# Recognition of a UPF0223 protein by a helical minibinder

A surface that mixes hydrocarbon with hydroxyl groups and charges poses a double problem. A binder must cover the nonpolar parts closely, yet give each polar group it buries a substitute for the water it displaces. The site considered here, on a UPF0223 protein from Lactobacillaceae, spreads such a mixture across helices and loops, and its partner is a 65-residue minibinder. Nothing here is measured in an assay: all structures and effects on binding are a model's predictions.

Target sequence: MANGDSNFNYPMLDGWSTADIIAVSGLYSAVATAYESGIDRLKLLAAYDAFKQVVPSKAEEKQLDREFGGESGYSIYRTIQAAKQSDKKQLKMEG

Starting binder: MKEEDEEEELLEELLKDLKERFKRARKKGNKKAERRIKAFVRQLSFYFPGVAKEFFEELERVFSQ

Here is the predicted structure of the unmutated complex.
């Protein structure tokens, strides 16, 4: 539990309001849920829509996905692509 | 005002989801997910005072009984 090992933090950008932090946290939690246990596909896509209202820039989204992936090992991009390409109620990511 | 009520409802929903993620992680023995969820709740408490207390008190209620 040394420095850097247990300092698990998801990326948060300066300038976000408290409402923005809730929306972005909802997406991070939804993506993690998809890997951990599976999630309702439409619930995940709704969380992504809320996240995109905070982070409309593709460059900024890609940066957050890299940092989130470095912390978690999960991919926002791959999770959203899987959700969009499926017609199933549940989305379960392997990884 | 509608904005404050909306934010509070969204925060409560986020906390509910985090509690349910933790309960599922605990049930499956996924210790890594347990630690990560706790760390995330601690991170959120930096922005929303009282979040960690509410989360950990519920965990104590559920798993200590």
């Amino acid at each position: 539990m040394a420095n850097g090992d247990s300092n698990f933090n998801y990326p948060m950008l300066d300038g976000w309001s408290t409402a923005d932090i809730i929306a972005v946290s909802g997406l991070y939690s939804a993506v993690a849920t998809a890997y951990e246990s599976g999630i309702d596909r439409l619930k995940l896509l709704a969380a992504y829509d809320a996240f995109k209202q905070v982070v409309p820039s593709k460059a900024e989204e890609k940066q957050l996905d890299r940092e989130f992936g470095g912390e978690s090992g999960y991919s926002i991009y791959r999770t959203i692509q899987a959700a969009k390409q499926s017609d199933k109620k549940q989305l379960k990511m392997e990884g | 005002m509608k904005e404050e009520d909306e934010e509070e409802e969204l925060l409560e929903e986020l906390l509910k989801d985090l509690k349910e993620r933790f309960k599922r992680a605990r049930k499956k023995g996924n210790k890594k997910a347990e630690r990560r969820i706790k760390a995330f709740v601690r991170q959120l408490s930096f922005y929303f005072p009282g979040v960690a207390k509410e989360f950990f008190e519920e965990l104590e209620r559920v798993f200590s009984q």

The binder's first helix lays Glu7, Leu11 and Leu14 against target Ile22, then pairs Asp17 and Arg21 with target Lys43 and Glu36, respectively. Its second helix meets the target loops bearing Phe8, Tyr10, Met12 and Ser72. Each mutant is made from, and compared with, the baseline, meaning the best design so far.

## p.Lys32Arg

With p.Lys32Arg, predicted binding holds about steady. Neither side chain keeps a lasting contact with the target from this second-helix position, so exchanging one positive group for another appears to matter little. The baseline keeps lysine.

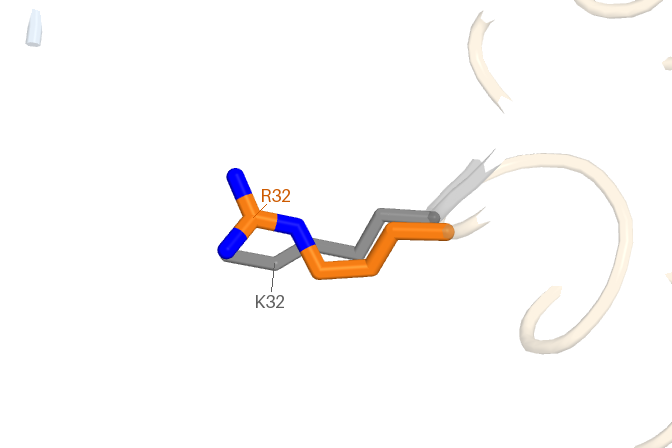
The binder change p.Lys32Arg, with the old side chain gray and the new one orange; target residues, blue in close-ups, are too distant to appear here. Only one of the repeated predictions is pictured each time, with dashes for its possible hydrogen bonds; the discussion ignores those that don't recur across predictions.

## p.Phe40Arg

The model suggests that p.Phe40Arg leaves affinity far lower than before. In the baseline, Phe40 projects from the second helix onto target Tyr10 and Ser25, whereas the mutant cannot be placed reliably on the target. A likely reason is the cost of stripping water from a charged group where a nonpolar ring used to sit. The change is discarded.

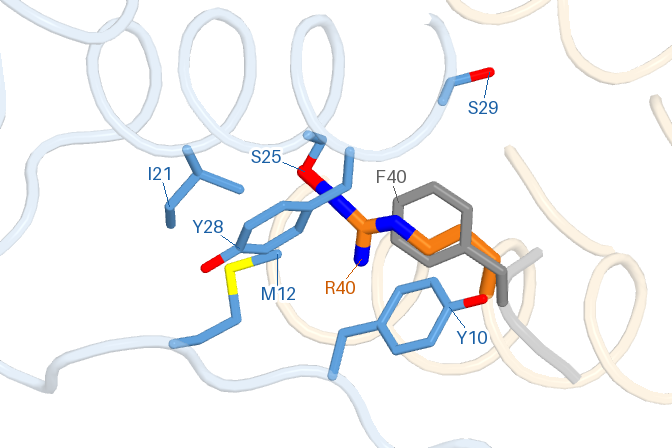
The binder change p.Phe40Arg among target residues including Tyr10, Met12 and Ser25.

## p.Asp17Tyr and p.Tyr47Phe

As a result of p.Asp17Tyr and p.Tyr47Phe, predicted affinity decreases sharply. On the first helix, position 17 trades its salt bridge with target Lys43 for packing against Ser29 and a hydrogen bond to Thr33. On the second, Phe47 covers target Met12 and Ile21 as tyrosine does. Elsewhere, binder Glu7 loses its hydrogen bond to target Thr18 and its contact with Ile22, and binder Arg24 releases target Ser37.

The missing charge pair and a disturbed first helix are plausible causes, although the two changes are not separated. Neither is kept.

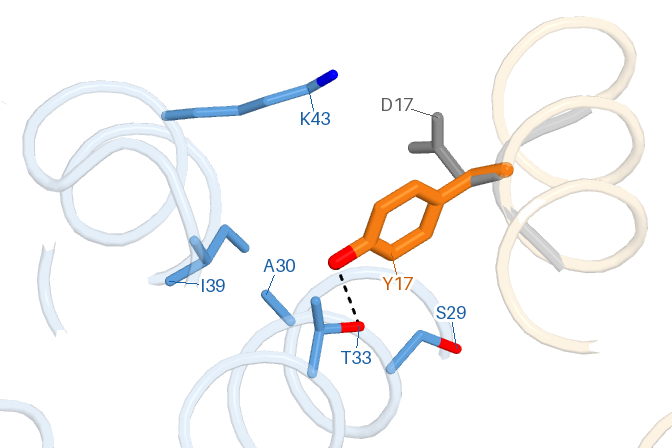
The binder change p.Asp17Tyr near target Ser29, Thr33 and Lys43.

## p.Arg24Ile and p.Gln43Gly

The modelled grip of the mutant carrying p.Arg24Ile and p.Gln43Gly is much looser than before. In the baseline, first-helix Arg24 hydrogen-bonds to target Ser37, while second-helix Gln43 lies against target Asn9 and Tyr10 and bonds to the Tyr10 backbone. Neither replacement can make those side-chain hydrogen bonds, and glycine also tends to destabilize helices. No dependable complex emerges, and either change could be responsible. The baseline stands.

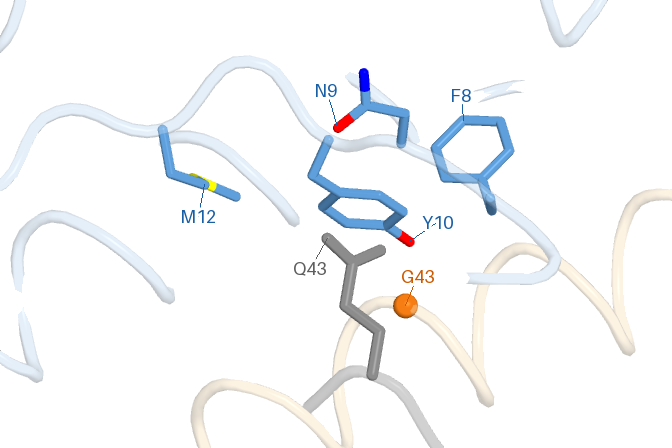
The binder change p.Gln43Gly beside target Phe8, Asn9, Tyr10 and Met12.

## p.Arg21Lys and p.Ile37Leu

Against the baseline, p.Arg21Lys with p.Ile37Leu is predicted to make a far poorer binder. Arg21 on the first helix both hydrogen-bonds to target Ser29 and pairs with Glu36, a residue that Ile37 on the second helix only grazes. The mutant's placement is uncertain. Lysine preserves the charge but may be unable to bridge partners as arginine's broad guanidinium group does, and leucine's different branching could also contribute. Both changes are dropped.

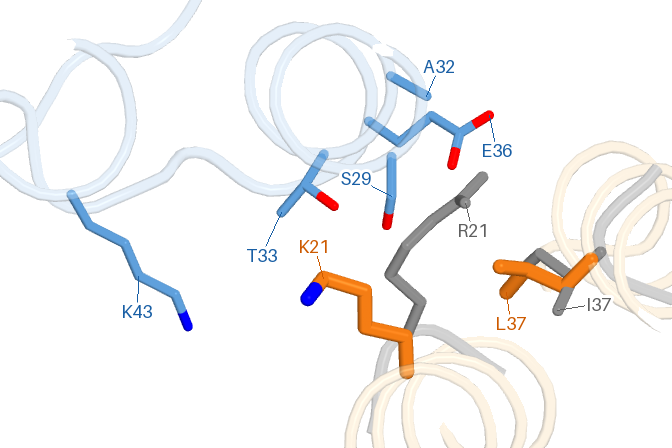
The binder changes p.Arg21Lys and p.Ile37Leu with target Ser29, Thr33 and Glu36.

## p.Glu7Pro and p.Leu11Phe

Evaluated together, p.Glu7Pro and p.Leu11Phe give a mutant expected to bind more weakly than the baseline. Glu7 hydrogen-bonds to target Thr18 and rests on Thr18, Ala19 and Ile22, while Leu11 also covers Ile22. Both replacements merely skim this patch, and binder Leu10 takes up contact with Ile22. Proline, which lacks an amide hydrogen, may distort the first helix, and the rigid ring may fit less well than leucine. Neither is retained.

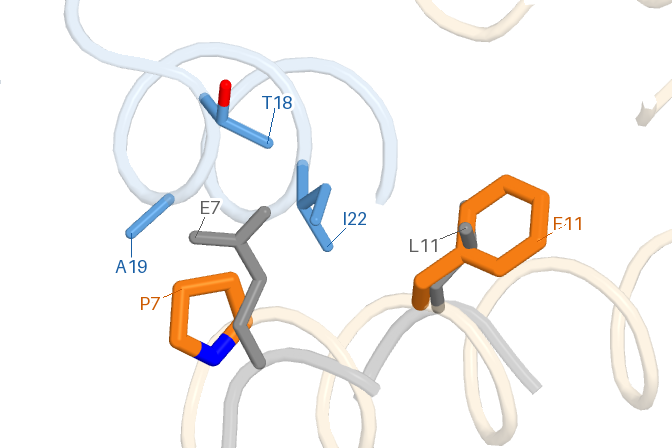
The binder changes p.Glu7Pro and p.Leu11Phe opposite target Thr18, Ala19 and Ile22.

## p.Phe40Leu and p.Ser64Asn

With p.Phe40Leu and p.Ser64Asn, predicted binding improves. Leu40 retains the contacts with target Tyr10 and Ser25, and the backbone of binder Arg36 gains a hydrogen bond to Tyr10. The improvement comes despite losses on the first helix: Arg21 stops packing against target Ser29, and Arg24 and Lys28 give up hydrogen bonds to target Ser37 and the Glu36 backbone.

A smaller nonpolar residue may let the second helix settle better against the target loop. Position 64, on the third helix, has no persistent target contact in either form, which makes Leu40 the likelier cause without proving it. Both changes enter the baseline.

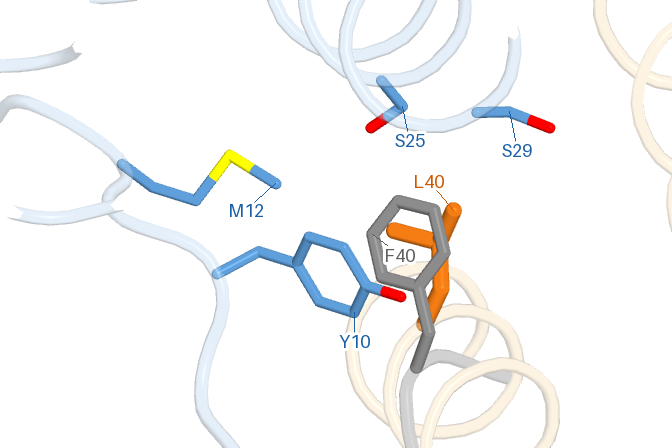
The binder change p.Phe40Leu with target Tyr10, Met12, Ser25 and Ser29.

## p.Leu11Tyr and p.Arg24Lys

The model suggests that p.Leu11Tyr and p.Arg24Lys leave affinity lower than before. Tyr11 only brushes target Ile22, where leucine sits snugly, and position 24 is marginal to the interface with either side chain. Binder Arg21 regains its packing against target Ser29, but binder Tyr47 comes away from target Met12. An awkward aromatic ring at position 11 is the more plausible explanation, though it is not isolated here. The pair is set aside.

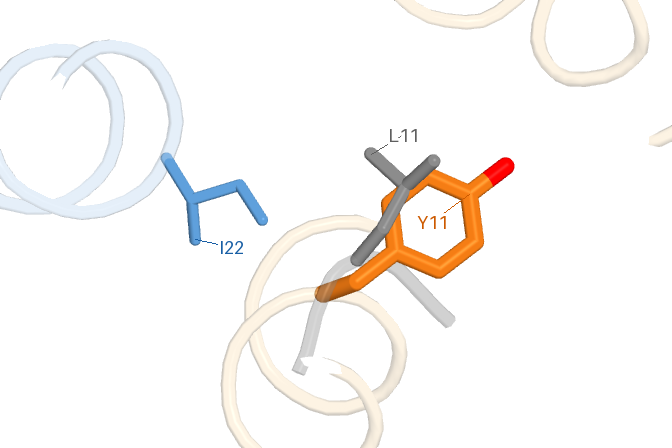
The binder change p.Leu11Tyr next to target Ile22.

## p.Leu44Lys

As a result of p.Leu44Lys, computed affinity falls steeply. Leu44, on the second helix, makes only glancing contact with target Ile21 and Ser25, yet the mutant has no well-defined bound arrangement. The position may be too sheltered to accept an unpaired charge, or leucine may support the binder's own core. The baseline keeps Leu44.

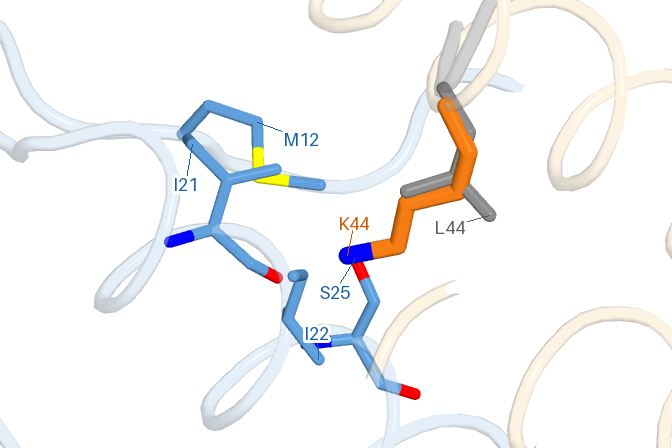
The p.Leu44Lys mutant superimposed on the baseline pose, with target Met12, Ile21, Ile22 and Ser25.

## p.Arg42Lys

The p.Arg42Lys mutant's predicted grip is about as tight as before. Although position 42 belongs to the second helix, neither residue engages the target consistently, and both offer a positive charge and suit a helix. Arginine stays.

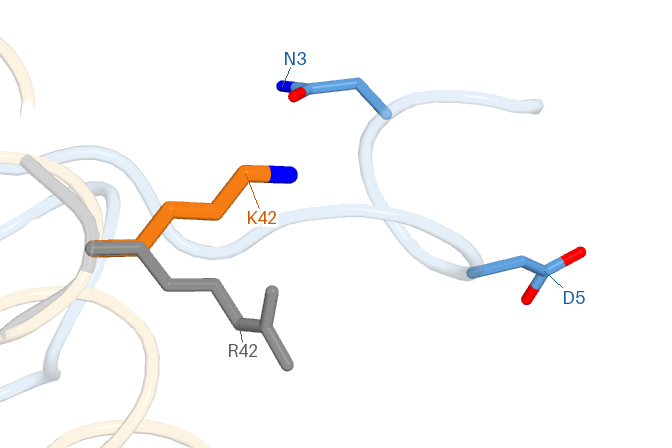
The binder change p.Arg42Lys with target Asn3 and Asp5.

## p.Arg36Leu

Against the baseline, p.Arg36Leu is predicted to make a better binder. Leucine preserves this second-helix position's packing against target Phe8 and Ser72, along with the hydrogen bond from its own backbone to Tyr10. It forfeits arginine's hydrogen bonds to target Tyr74 and the Ser72 backbone. However, binder Lys32 now bonds to that backbone and lies against Tyr74, while binder Ala33 packs against target Glu36.

Leucine seems to supply the useful hydrocarbon contact with less flexibility and no charge to desolvate, leaving the polar role to a neighbor one turn away. The change joins the baseline.

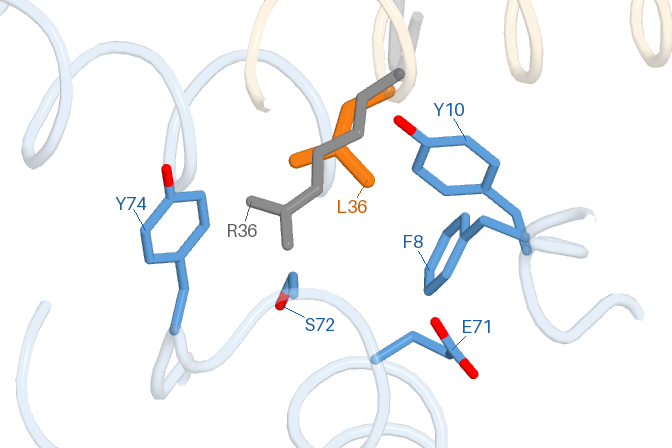
The binder change p.Arg36Leu among target Phe8, Tyr10, Ser72 and Tyr74.

## p.Glu7Pro and p.Leu36Tyr

Evaluated as a pair, p.Glu7Pro and p.Leu36Tyr are predicted to make binding much weaker than the baseline's. Tyr36 keeps leucine's contacts and adds a hydrogen bond to the backbone of target Glu71. Pro7 again loses the bond to target Thr18 and most of the surrounding contact, as binder Leu10 meets target Ile22. Helix distortion, crowding by tyrosine or both may outweigh the added bond. Neither change is carried forward.

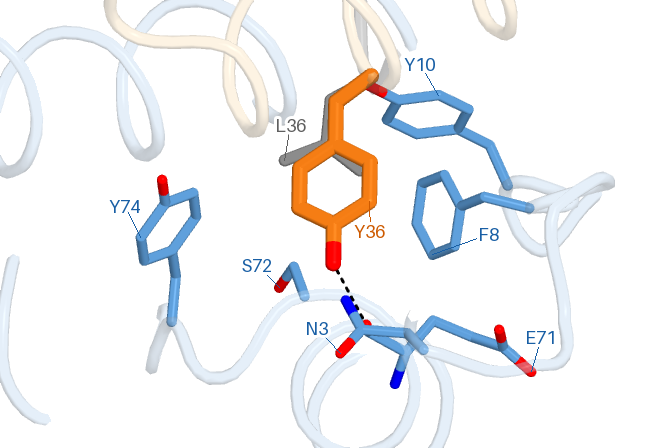
The binder change p.Leu36Tyr near target Phe8, Tyr10, Glu71 and Ser72.

## p.Glu7Ile

With p.Glu7Ile, modelled binding is essentially unchanged. Ile7 retains contact with target Ala19 but gives up Thr18 and Ile22, and binder Leu10 covers Ile22 instead. The hydrogen bond to Thr18 therefore appears replaceable, so its loss alone is an unlikely explanation for the proline-containing mutants. Glu7 remains in the baseline.

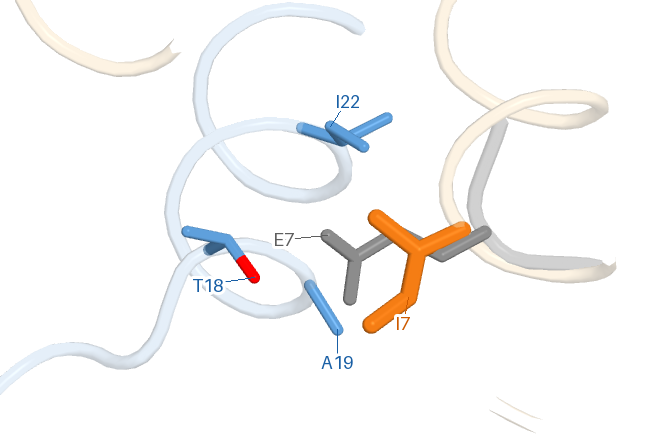
The binder change p.Glu7Ile opposite target Thr18, Ala19 and Ile22.

## p.Leu11Phe

The model suggests that p.Leu11Phe by itself lowers affinity. Phe11 still lies against target Ile22, but binder Tyr47 loses its packing against target Met12, as it does in the mutant containing Tyr11. A bulky ring on the first helix may thus shift the second helix's seating even when the local contact survives. Leucine is retained.

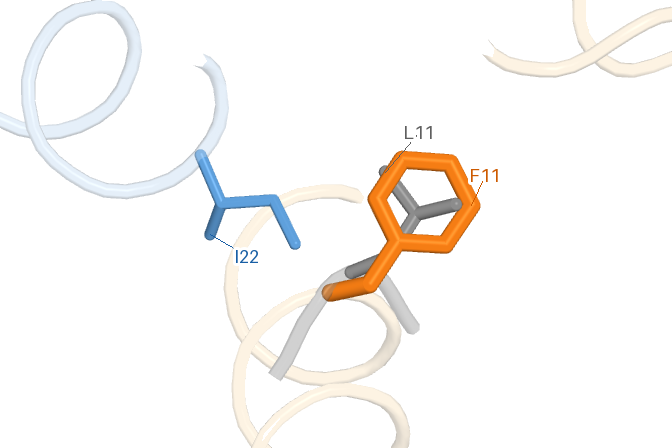
The binder change p.Leu11Phe beside target Ile22.

## p.Ala39Gln

After p.Ala39Gln, predicted affinity roughly holds. Alanine on the second helix touches target Phe8, whereas the longer glutamine reaches Asn9 and Tyr10 instead. Binder Leu36 also loses its contact with Phe8, so gains and losses along this loop may cancel. The baseline keeps alanine.

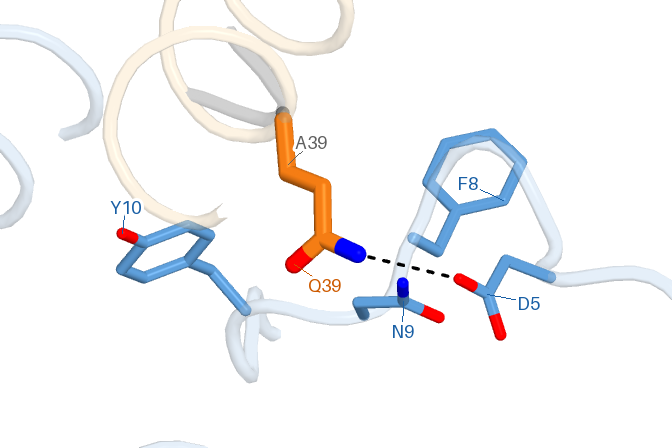
The binder change p.Ala39Gln with target Phe8, Asn9 and Tyr10.

## p.Ala33Ile

The p.Ala33Ile mutant's computed grip is far looser than before. Both residues rest against target Glu36, and binder Arg21 even gains a hydrogen bond to target Thr33, so the contacts do not explain the decline. Isoleucine's bulk, branched close to the backbone, might fit poorly near the start of the second helix. The change is rejected.

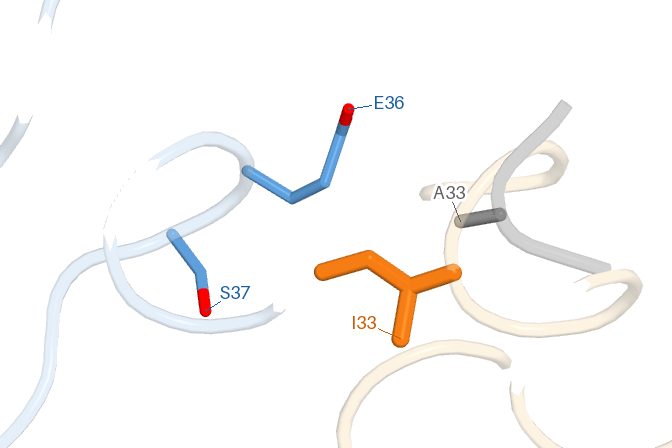
The binder change p.Ala33Ile next to target Glu36 and Ser37.

## p.Leu44Tyr

Relative to the baseline, p.Leu44Tyr is expected to give a much poorer binder. Tyr44 turns leucine's light touch on target Ser25 into close packing and a hydrogen bond. Meanwhile, binder Glu7 and Leu11 lose their packing against target Ile22, and binder Leu14 loses Ser25. The larger side chain appears to win its own contact by wedging the first helix away. Leu44 stays.

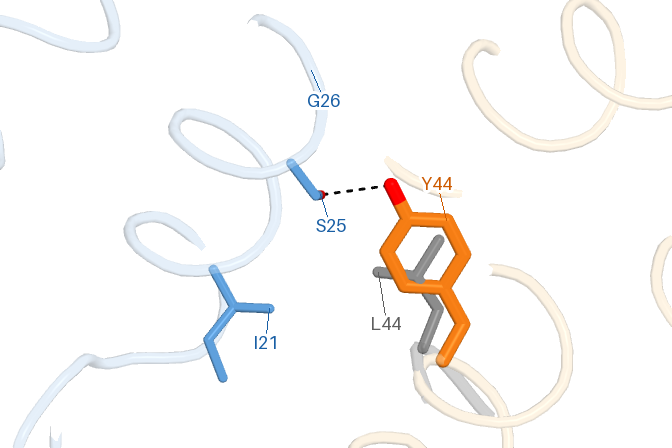
The binder change p.Leu44Tyr with target Ile21, Ser25 and Gly26.

## The resulting design and the demands of the site

The best design carries p.Arg36Leu, p.Phe40Leu and p.Ser64Asn. It is predicted to bind far better than the starting binder, through a confidently modelled interface.

Final binder: MKEEDEEEELLEELLKDLKERFKRARKKGNKKAERLIKALVRQLSFYFPGVAKEFFEELERVFNQ

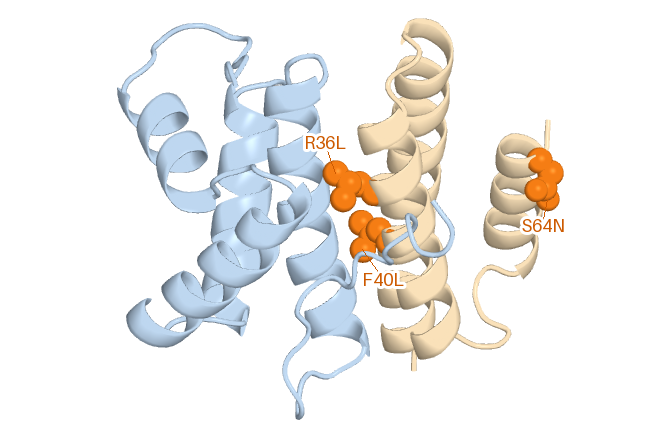
The whole final complex, with the target pale blue, the binder pale orange and the side chains from p.Arg36Leu, p.Phe40Leu and p.Ser64Asn as orange spheres.

The predictions favor moderately sized aliphatic side chains at the heart of this interface: binder Leu36 against target Phe8 and Ser72, Leu11 against target Ile22, and Leu44 near target Ile21 and Ser25. Leu40 against target Tyr10 and Ser25 fits the pattern, although its benefit is seen only alongside Asn64. At binder position 33, facing target Glu36, small alanine is preferred to isoleucine.

Around these, the favored design matches polar groups. Binder Asp17 pairs with target Lys43, Arg21 with target Ser29 and Glu36, Gln43 with the target's Tyr10 backbone, and Lys32 with its Ser72 backbone. Support for the first three comes from double mutants, and Lys32 is not varied once it engages. Binder Leu14, Tyr47 and Phe48 extend the nonpolar cover, while positions 7, 39 and 42 tolerate isoleucine, glutamine and lysine, respectively.

The predictions disfavor positive charge at binder positions 40 and 44, aromatic bulk at 11 and 44, and, less certainly, proline at 7. Above all, they favor side chains that let both helices stay seated together, even over those that offer an extra hydrogen bond.